Cover an oily surface and the charges around it still have to be answered: that is the chemical problem this site poses. The target is a cyclic nucleotide-binding domain-containing protein from Alphaproteobacteria, and the binder is a 93-residue minibinder. Everything said here about structure or binding is a computer's prediction, not a laboratory result, and whether any of these designs really binds is unknown.

Target sequence: MDRKTLLKKVDEVDFFNEFSSEERAWFCDNKMFCSYEDGKKIIVEGAQDRTFYVVIDGTVTVTKNSVPNEVLAHLGPGAVFGEIAHFARQQRATNVLAQGKVLVFRLEHDLFKKLPADVKLKINHQAMAVLMHRLESKKNERK

Starting binder sequence: KKIIISAKIKNLNPDQKKMLAVLDDLIKKTEGEYVEKEADGILYVKVIIESDDDDDDDVLTEEEEALVGIVSIILSLAAADDDDITIEIEVKQ

Predicted complex (target, then binder):
């Protein structure tokens, strides 16, 4: 995917609304956007990595080894995943798999630690905003 | 079942305490329980979320996952450094 097409897709994802165009370009130029082919495990249950992800394009599915025939969630563009291991330093509680070809923002923890404080705050604030919206949506569906 | 999020926070300052007020307010709106205790320069925080799910397994609903994530972010923001906080998440019957 060329740089211009990638940045257009990034601009359509609300997670990046608080970042400047220079910051978005920096993420692109530092290879923080990754593609996964259909069926690829992006997160493996039990792993110790703390990488944080945002779906840019496509869909991921969430599964758990204790209920292997059930898809627990489908996450589309703008969704965050991997956030619990990132913030709480827990091992991965679920698998996350590409359903079709998927483009993600991929933030490894070592890179996160090196980011400027204001960029870290934007990431945390936007992750919280996405999760708050998900929480509100799911409460309305259950009621 | 209960989802219990526990944190130990060192080196807390007044600005970081404001973040915990956000957490307290959030948990009050979810009918959960928020408890804090300070001892020996360490702040201990416990958040208890009741689950309507009758299953005994450790599978969280999407709603529960989002709430656990939000709580974890707020707790992380309350710490000045990644090394000043530990967070543990436990599911109990």
């Amino acid at each position: 995917m060329d740089r211009k097409t990638l940045l257009k897709k990034v601009d359509e994802v609300d997670f990046f609304n608080e970042f400047s165009s220079e910051e978005r370009a920096w993420f692109c130029d530092n290879k923080m956007f990754c593609s996964y082919e259909d069926g690829k495990k992006i997160i493996v249950e039990g792993a110790q990595d703390r990488t944080f992800y945002v779906v840019i394009d496509g869909t991921v599915t969430v599964t758990k080894n204790s209920v292997p025939n059930e898809v627990l969630a489908h996450l589309g563009p703008g969704a965050v995943f991997g956030e619990i291991a990132h913030f709480a330093r827990q091992q991965r509680a679920t698998n996350v798999l590409a359903q079709g070809k998927v483009l993600v923002f991929r933030l490894e923890h070592d890179l996160f630690k090196k980011l400027p404080a204001d960029v870290k705050l934007k990431i945390n604030h936007q992750a919280m905003a996405v999760l708050m919206h998900r929480l509100e949506s799911k409460k309305n569906e259950r009621k | 079942k209960k989802i219990i999020i526990s944190a130990k926070i060192k080196n807390l300052n007044p600005d970081q305490k404001k973040m915990l007020a956000v957490l307290d307010d959030l948990i009050k709106k979810t009918e959960g329980e928020y408890v804090e205790k300070e001892a020996d320069g360490i702040l201990y925080v416990k958040v208890i979320i009741e689950s309507d799910d009758d299953d005994d397994d450790d599978v969280l609903t999407e709603e529960e996952e989002a709430l656990v994530g939000i709580v974890s972010i707020i707790l992380s923001l309350a710490a000045a450094d990644d090394d000043d906080i530990t967070i543990e998440i436990e599911v109990k019957q």

On the target, M128, L131, M132 and L135 form a greasy strip along a helix, with F87 nearby. Around them lie positive charges, including R50, K64, R89, K138, K139 and R142, and a few negative ones, such as E83 and E136. The binder's second helix supplies most of the modelled contacts: I70 and I73 sit against the greasy residues, while E62 and E63 face the positive ones. A loop carrying D82 follows, and then a strand that runs near A88 and Q90. Each trial below changes the working design, which at first is the starting binder.

### Trial 1: D58Y, I70M and I85Y

This trio is predicted to be tolerated, with no real change, so the working design stays as it is. In a loop, D58 forms a salt bridge with the target's K64, and Y58 has no steady contact. On the second helix, M70 keeps I70's contacts with M128, L131 and M132 but loses L135. On the strand, Y85 gains contacts with R89 and the backbone of F87. Gains and losses may offset each other, since methionine is still greasy and tyrosine can both stack and hydrogen-bond.

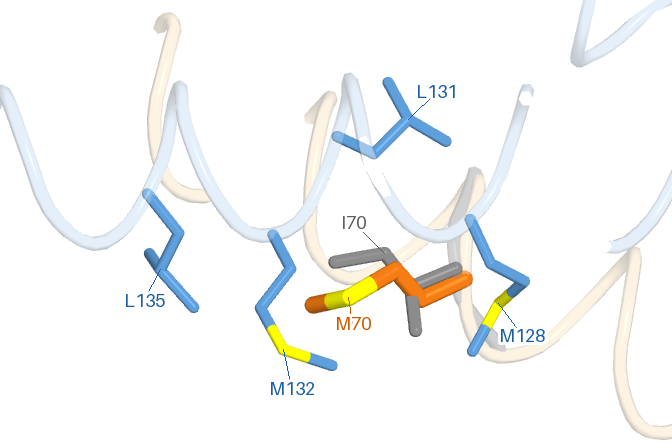
Close-up of I70M, with the old side chain in gray, the new one in orange and the target's M128, L131, M132 and L135 in blue. Throughout, dashed lines are the polar contacts of just the one model drawn; the text counts only contacts that most of the models share.

### Trial 2: D52L, I70L and I89V

By the model, this set is about as likely to bind as the working design, which is kept. Position 52, in a loop, has no steady target contact before or after. L70 still covers M128, L131 and M132, though not L135. At the strand's end, V89 rests on Q90 and gains a backbone hydrogen bond to it, while the unedited I87 loses its own. A likely reason for the small effect is that every swap at a contacting position trades one greasy side chain for another.

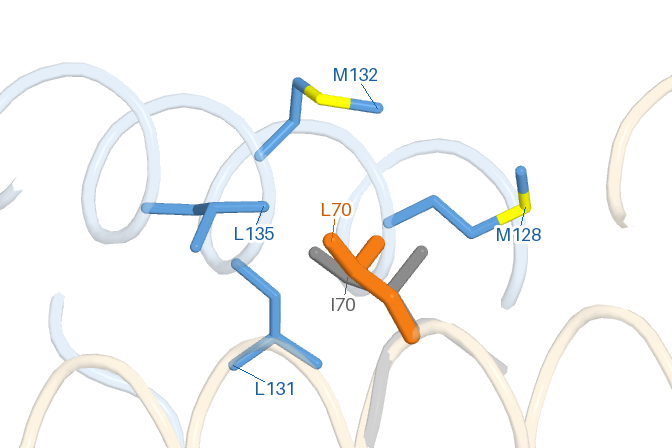
Close-up of I70L beside the target's M128, L131, M132 and L135.

### Trial 3: S76N

S76N is favored by the calculation and joins the working design. Near the end of the second helix, S76 makes a side-chain hydrogen bond to the backbone of the target's F87. N76 keeps that bond and also lies against F87. Asparagine is larger than serine but still polar, which probably lets it do both jobs.

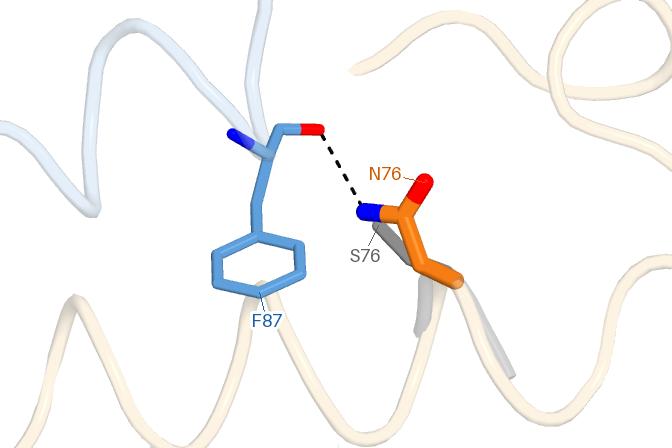
Close-up of S76N beside the target's F87.

### Trial 4: I73K

I73K is strongly disfavored by the calculation, and the working design is unchanged. I73 nestles among F87, N124, A127 and M128 on the target. With K73, the model settles on no trustworthy bound arrangement, so there are no new contacts to interpret. The likely problem is a positive charge placed in a mostly greasy pocket.

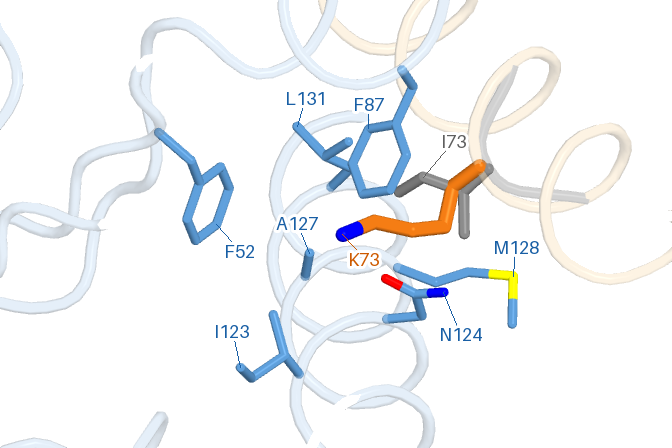
Close-up of I73K, laid onto the earlier design's pose, near the target's F87, N124, A127 and M128.

### Trial 5: A66D, I70E and N76A

Together these mutations are predicted to be very damaging, and none is carried forward. Beforehand, A66 touches R134 and L135, I70 covers M128, L131, M132 and L135, and N76 holds F87. Afterward no reliable arrangement emerges. An acid at 70 would face four greasy residues, a plausible cause, but the trial cannot separate it from the other two changes.

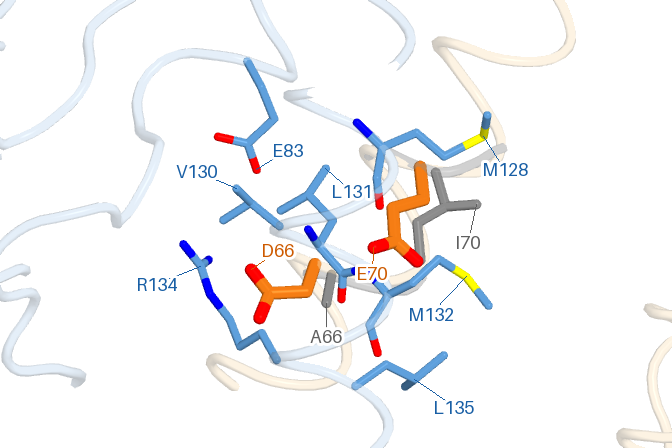
Close-up of I70E and A66D, laid onto the earlier design's pose, near the target's M128, L131, M132, R134 and L135.

### Trial 6: L77Q and D83W

The pair outperforms the working design in silico and replaces it. On the second helix, L77 leans on N124; Q77 hydrogen-bonds to N124 and also touches L121. In the loop, D83 gives up a salt bridge with K113, and W83 only grazes R89 and K113. The neighboring D82 gains a backbone hydrogen bond to R89. Glutamine suits a polar partner such as N124, but the trial does not show which mutation matters.

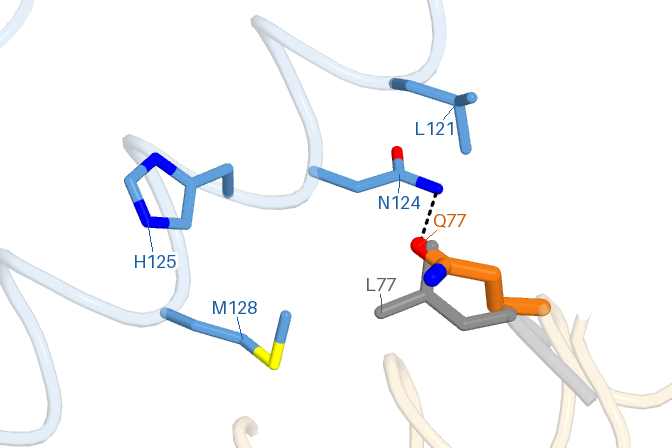
Close-up of L77Q beside the target's L121, N124, H125 and M128.

### Trial 7: D82H

D82H underperforms in silico, so D82 stays. This loop residue forms salt bridges with the target's R50 and R89, plus a backbone hydrogen bond to R89. H82 keeps only a slight brush with R89, although I89 gains contact with A88. The inference is simple: histidine lacks the negative charge that two arginines favor.

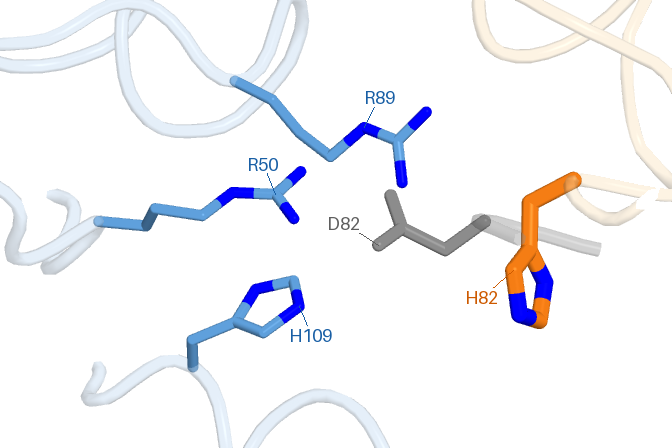
Close-up of D82H beside the target's R50, R89 and H109.

### Trial 8: I73T

This mutation is predicted to be highly damaging, and I73 is retained. T73 still meets F87 and M128 but loses N124 and A127, and D82 loses its backbone hydrogen bond to R89. Threonine is smaller and more polar than isoleucine, so it probably fills this greasy spot less well.

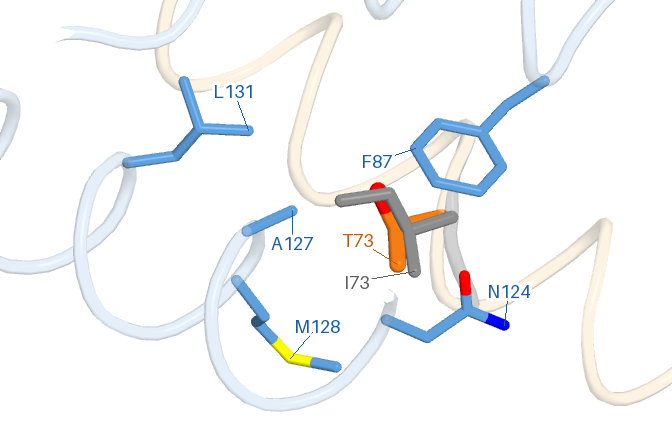
Close-up of I73T beside the target's F87, N124, A127 and M128.

### Trial 9: E65G and N76R

By the model, the double mutant is less likely to bind, and the working design stands. On the second helix, E65 sits near E83, a like charge; G65 removes that repulsion but makes only marginal contact with E83 and I84. R76 keeps N76's contacts with F87, yet places its positive charge near R50 and R89. That repulsion may contribute, though the two mutations are not tested apart.

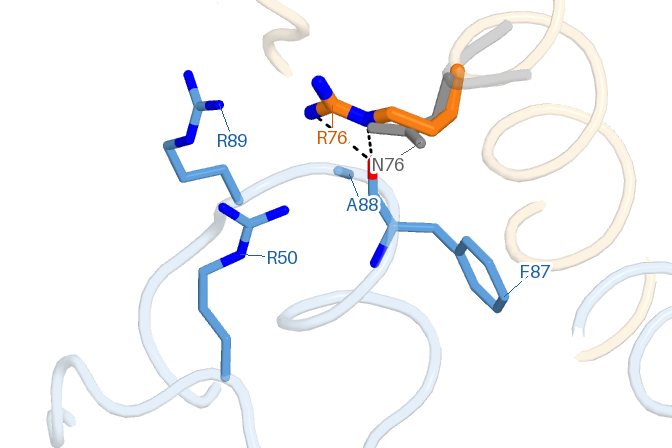
Close-up of N76R beside the target's R50, F87, A88 and R89.

### Trial 10: I73W

I73W is strongly disfavored by the calculation, leaving I73 in place. Here the greasy character is kept and the size increased, and again the model finds no dependable bound arrangement. Tryptophan is probably too bulky for the space that isoleucine occupies between F87, N124, A127 and M128.

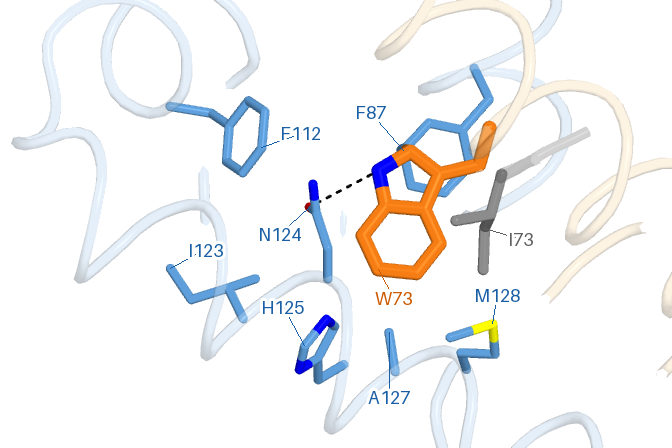
Close-up of I73W beside the target's F87, N124, A127 and M128.

### Trial 11: E65P, A66E and I74L

The trio underperforms in silico and is not adopted. P65 makes only slight contact with E83 and I84, and L74 keeps I74's contact with M128. E66 actually gains salt bridges with R134 and K138, while the nearby E62 exchanges its K138 salt bridge for one with R142 and loses A73. Added charge pairs evidently do not rescue the set. Proline tends to disrupt helices, which may be part of the cost.

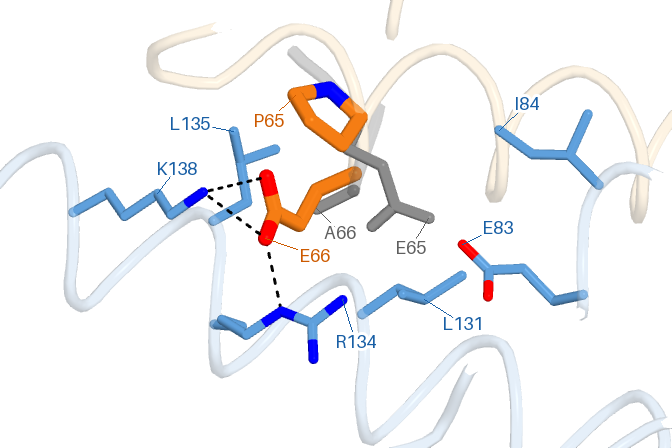
Close-up of A66E and E65P beside the target's E83, L131, R134, L135 and K138.

### Trial 12: E63L, D82I and I89N

These three are predicted to be very damaging, and the working design does not change. E63, on the second helix, touches L135 and forms a salt bridge with R142; L63 gains contact with K138 and K139 but loses that bridge. I82 drops every steady contact with R50 and R89, and N89 leaves Q90. The loss of two acids facing positive residues is a likely contributor, but the blame cannot be divided.

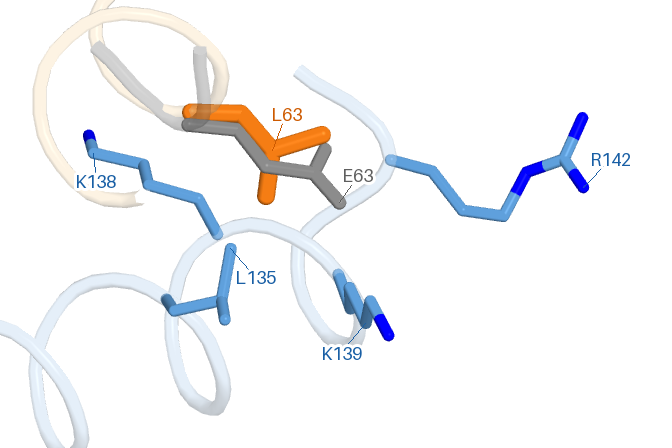
Close-up of E63L beside the target's L135, K138, K139 and R142.

### Trial 13: E63D and G69R

The calculation strongly disfavors this pair, so neither mutation is kept. D63 preserves the negative charge on a shorter side chain, while R69 puts a long, charged one where G69 merely skims E83, I84 and L131. No reliable bound arrangement results. Bulk at 69 is one possible cause and the shorter acid at 63 another.

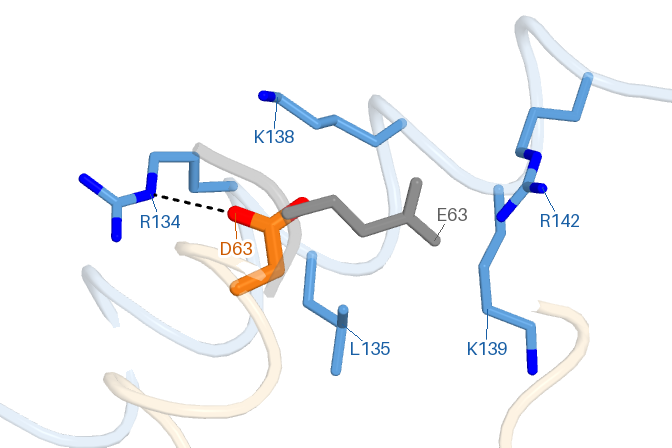
Close-up of E63D beside the target's R134, L135, K138, K139 and R142.

### Trial 14: E63V and I70L

By the model, this pair is much less likely to bind, and the working design is kept. The binder shifts on the target, and neither V63 nor L70 has a steady contact there. E62 loses A73, and D82 loses its salt bridge with R50. Valine cannot replace E63's charge pairing with R142, which may matter. Leucine at 70 is tolerated in Trial 2, but in a different combination and an earlier design.

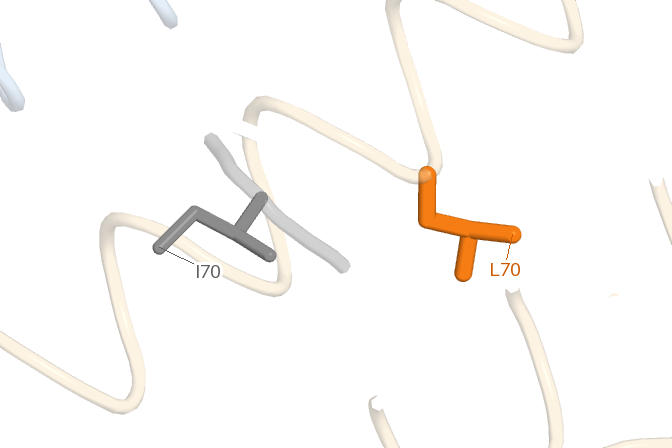
Close-up of I70L, with the old binder laid onto the new pose and no target residue near enough to be drawn.

### Trial 15: I74L and D82S

The pair is predicted to be damaging, and the working design remains. L74 still touches M128, just as I74 does. S82, by contrast, loses the salt bridges with R50 and R89 and the backbone hydrogen bond to R89, keeping only a faint contact. Serine's lack of charge is the likelier reason, in line with D82H.

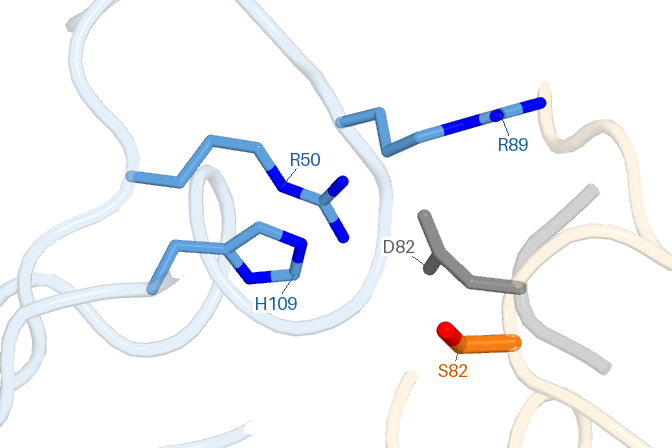
Close-up of D82S beside the target's R50, R89 and H109.

### Trial 16: Q16A, T30E and I74Y

This set is favored by the calculation and becomes the working design. On the first helix, A16 gives up a marginal contact with L121, while E30 gains a salt bridge with K139 despite sitting near the like-charged E136. On the second, Y74 still meets M128, now with a larger aromatic side chain. Either the new charge pair or the tyrosine could help; the trial cannot say which.

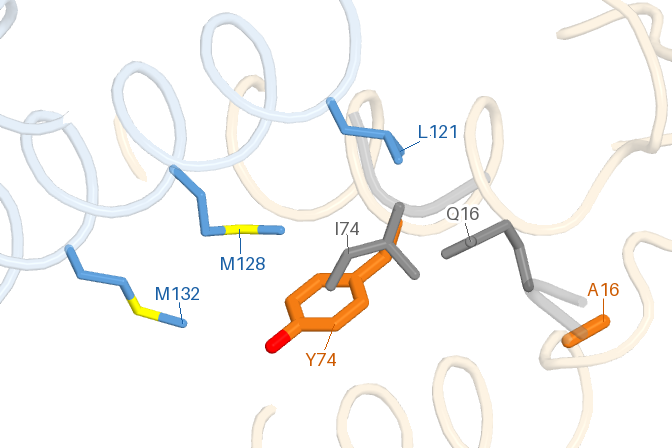
Close-up of I74Y and Q16A beside the target's L121, M128 and M132.

### Trial 17: W83D

W83D is predicted to be tolerated, with essentially no change, and W83 stays. The tryptophan lies against R89; D83 forms a salt bridge with it instead, while I85 loses its backbone hydrogen bond to R89. Arginine can pair with an acid or stack on an aromatic ring, which may explain the near tie.

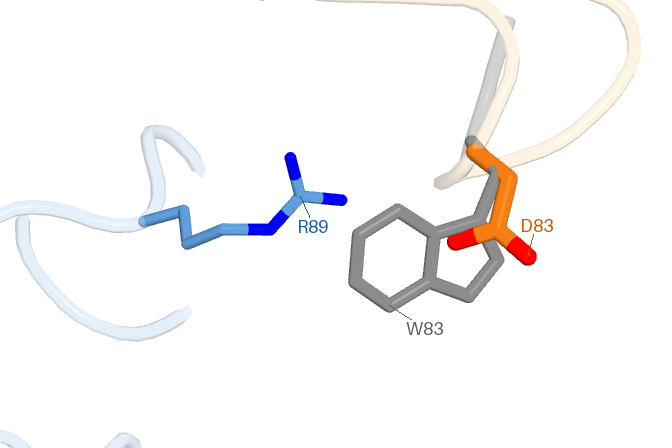
Close-up of W83D beside the target's R89.

### Trial 18: T86W

T86W performs about as well as the working design in silico, and T86 is retained. T86, on the strand, has no steady target contact, and W86 adds only a light touch on R89. So weak a contact probably offers little gain.

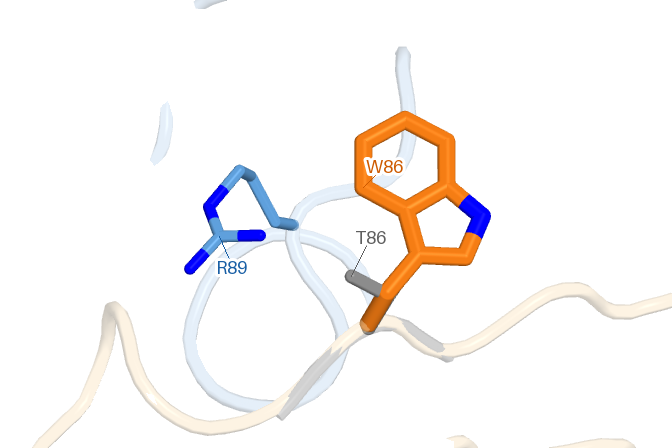
Close-up of T86W beside the target's R89.

### The final design

The overall best is the design from Trial 16, which carries Q16A, T30E, I74Y, S76N, L77Q and D83W. The calculation favors it strongly over the starting binder, with a confidently predicted interface.

Final binder sequence: KKIIISAKIKNLNPDAKKMLAVLDDLIKKEEGEYVEKEADGILYVKVIIESDDDDDDDVLTEEEEALVGIVSIYLNQAAADDWDITIEIEVKQ

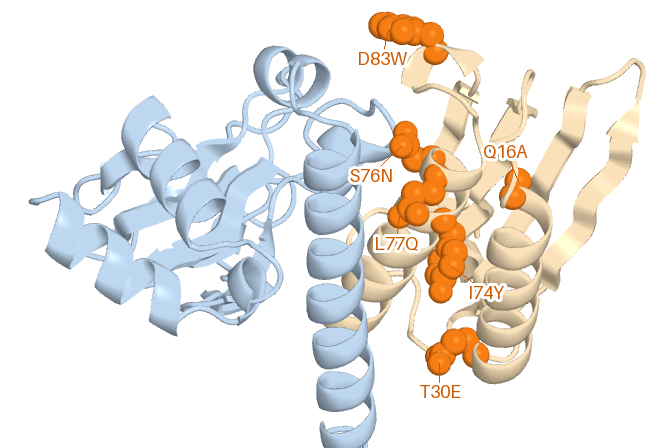
The whole final complex, with the target pale blue, the binder pale orange and the side chains that differ from the start shown as orange spheres.

### What this target wants from a binder

The predictions favor a binder helix with a greasy center and acids where the target is positive. Position 73 is the clearest case: isoleucine suits the pocket around F87, A127 and M128, while lysine, threonine and tryptophan each fail badly on their own. Position 70 also appears to want a greasy side chain against M128, L131, M132 and L135. Methionine and leucine pass there in mixed sets, though leucine also appears in a failed pair, and glutamate appears only in a failed trio.

At 82, aspartate is favored opposite R50 and R89; histidine alone is worse, and serine and isoleucine appear only in losing sets. Glutamate at 63, facing R142, looks worth keeping, but all its replacements were tested alongside other mutations. At 76, asparagine beats serine beside F87. Q77, E30 and Y74 arrive in favored sets, so their separate worth is unproven. Position 83 accepts either tryptophan or aspartate.

What the predictions advise against is charge or misfit bulk at 73, and the loss of the acid at 82. More tentatively, they also caution against an acid at 70 and against disturbing the helix around 65, 66 and 69.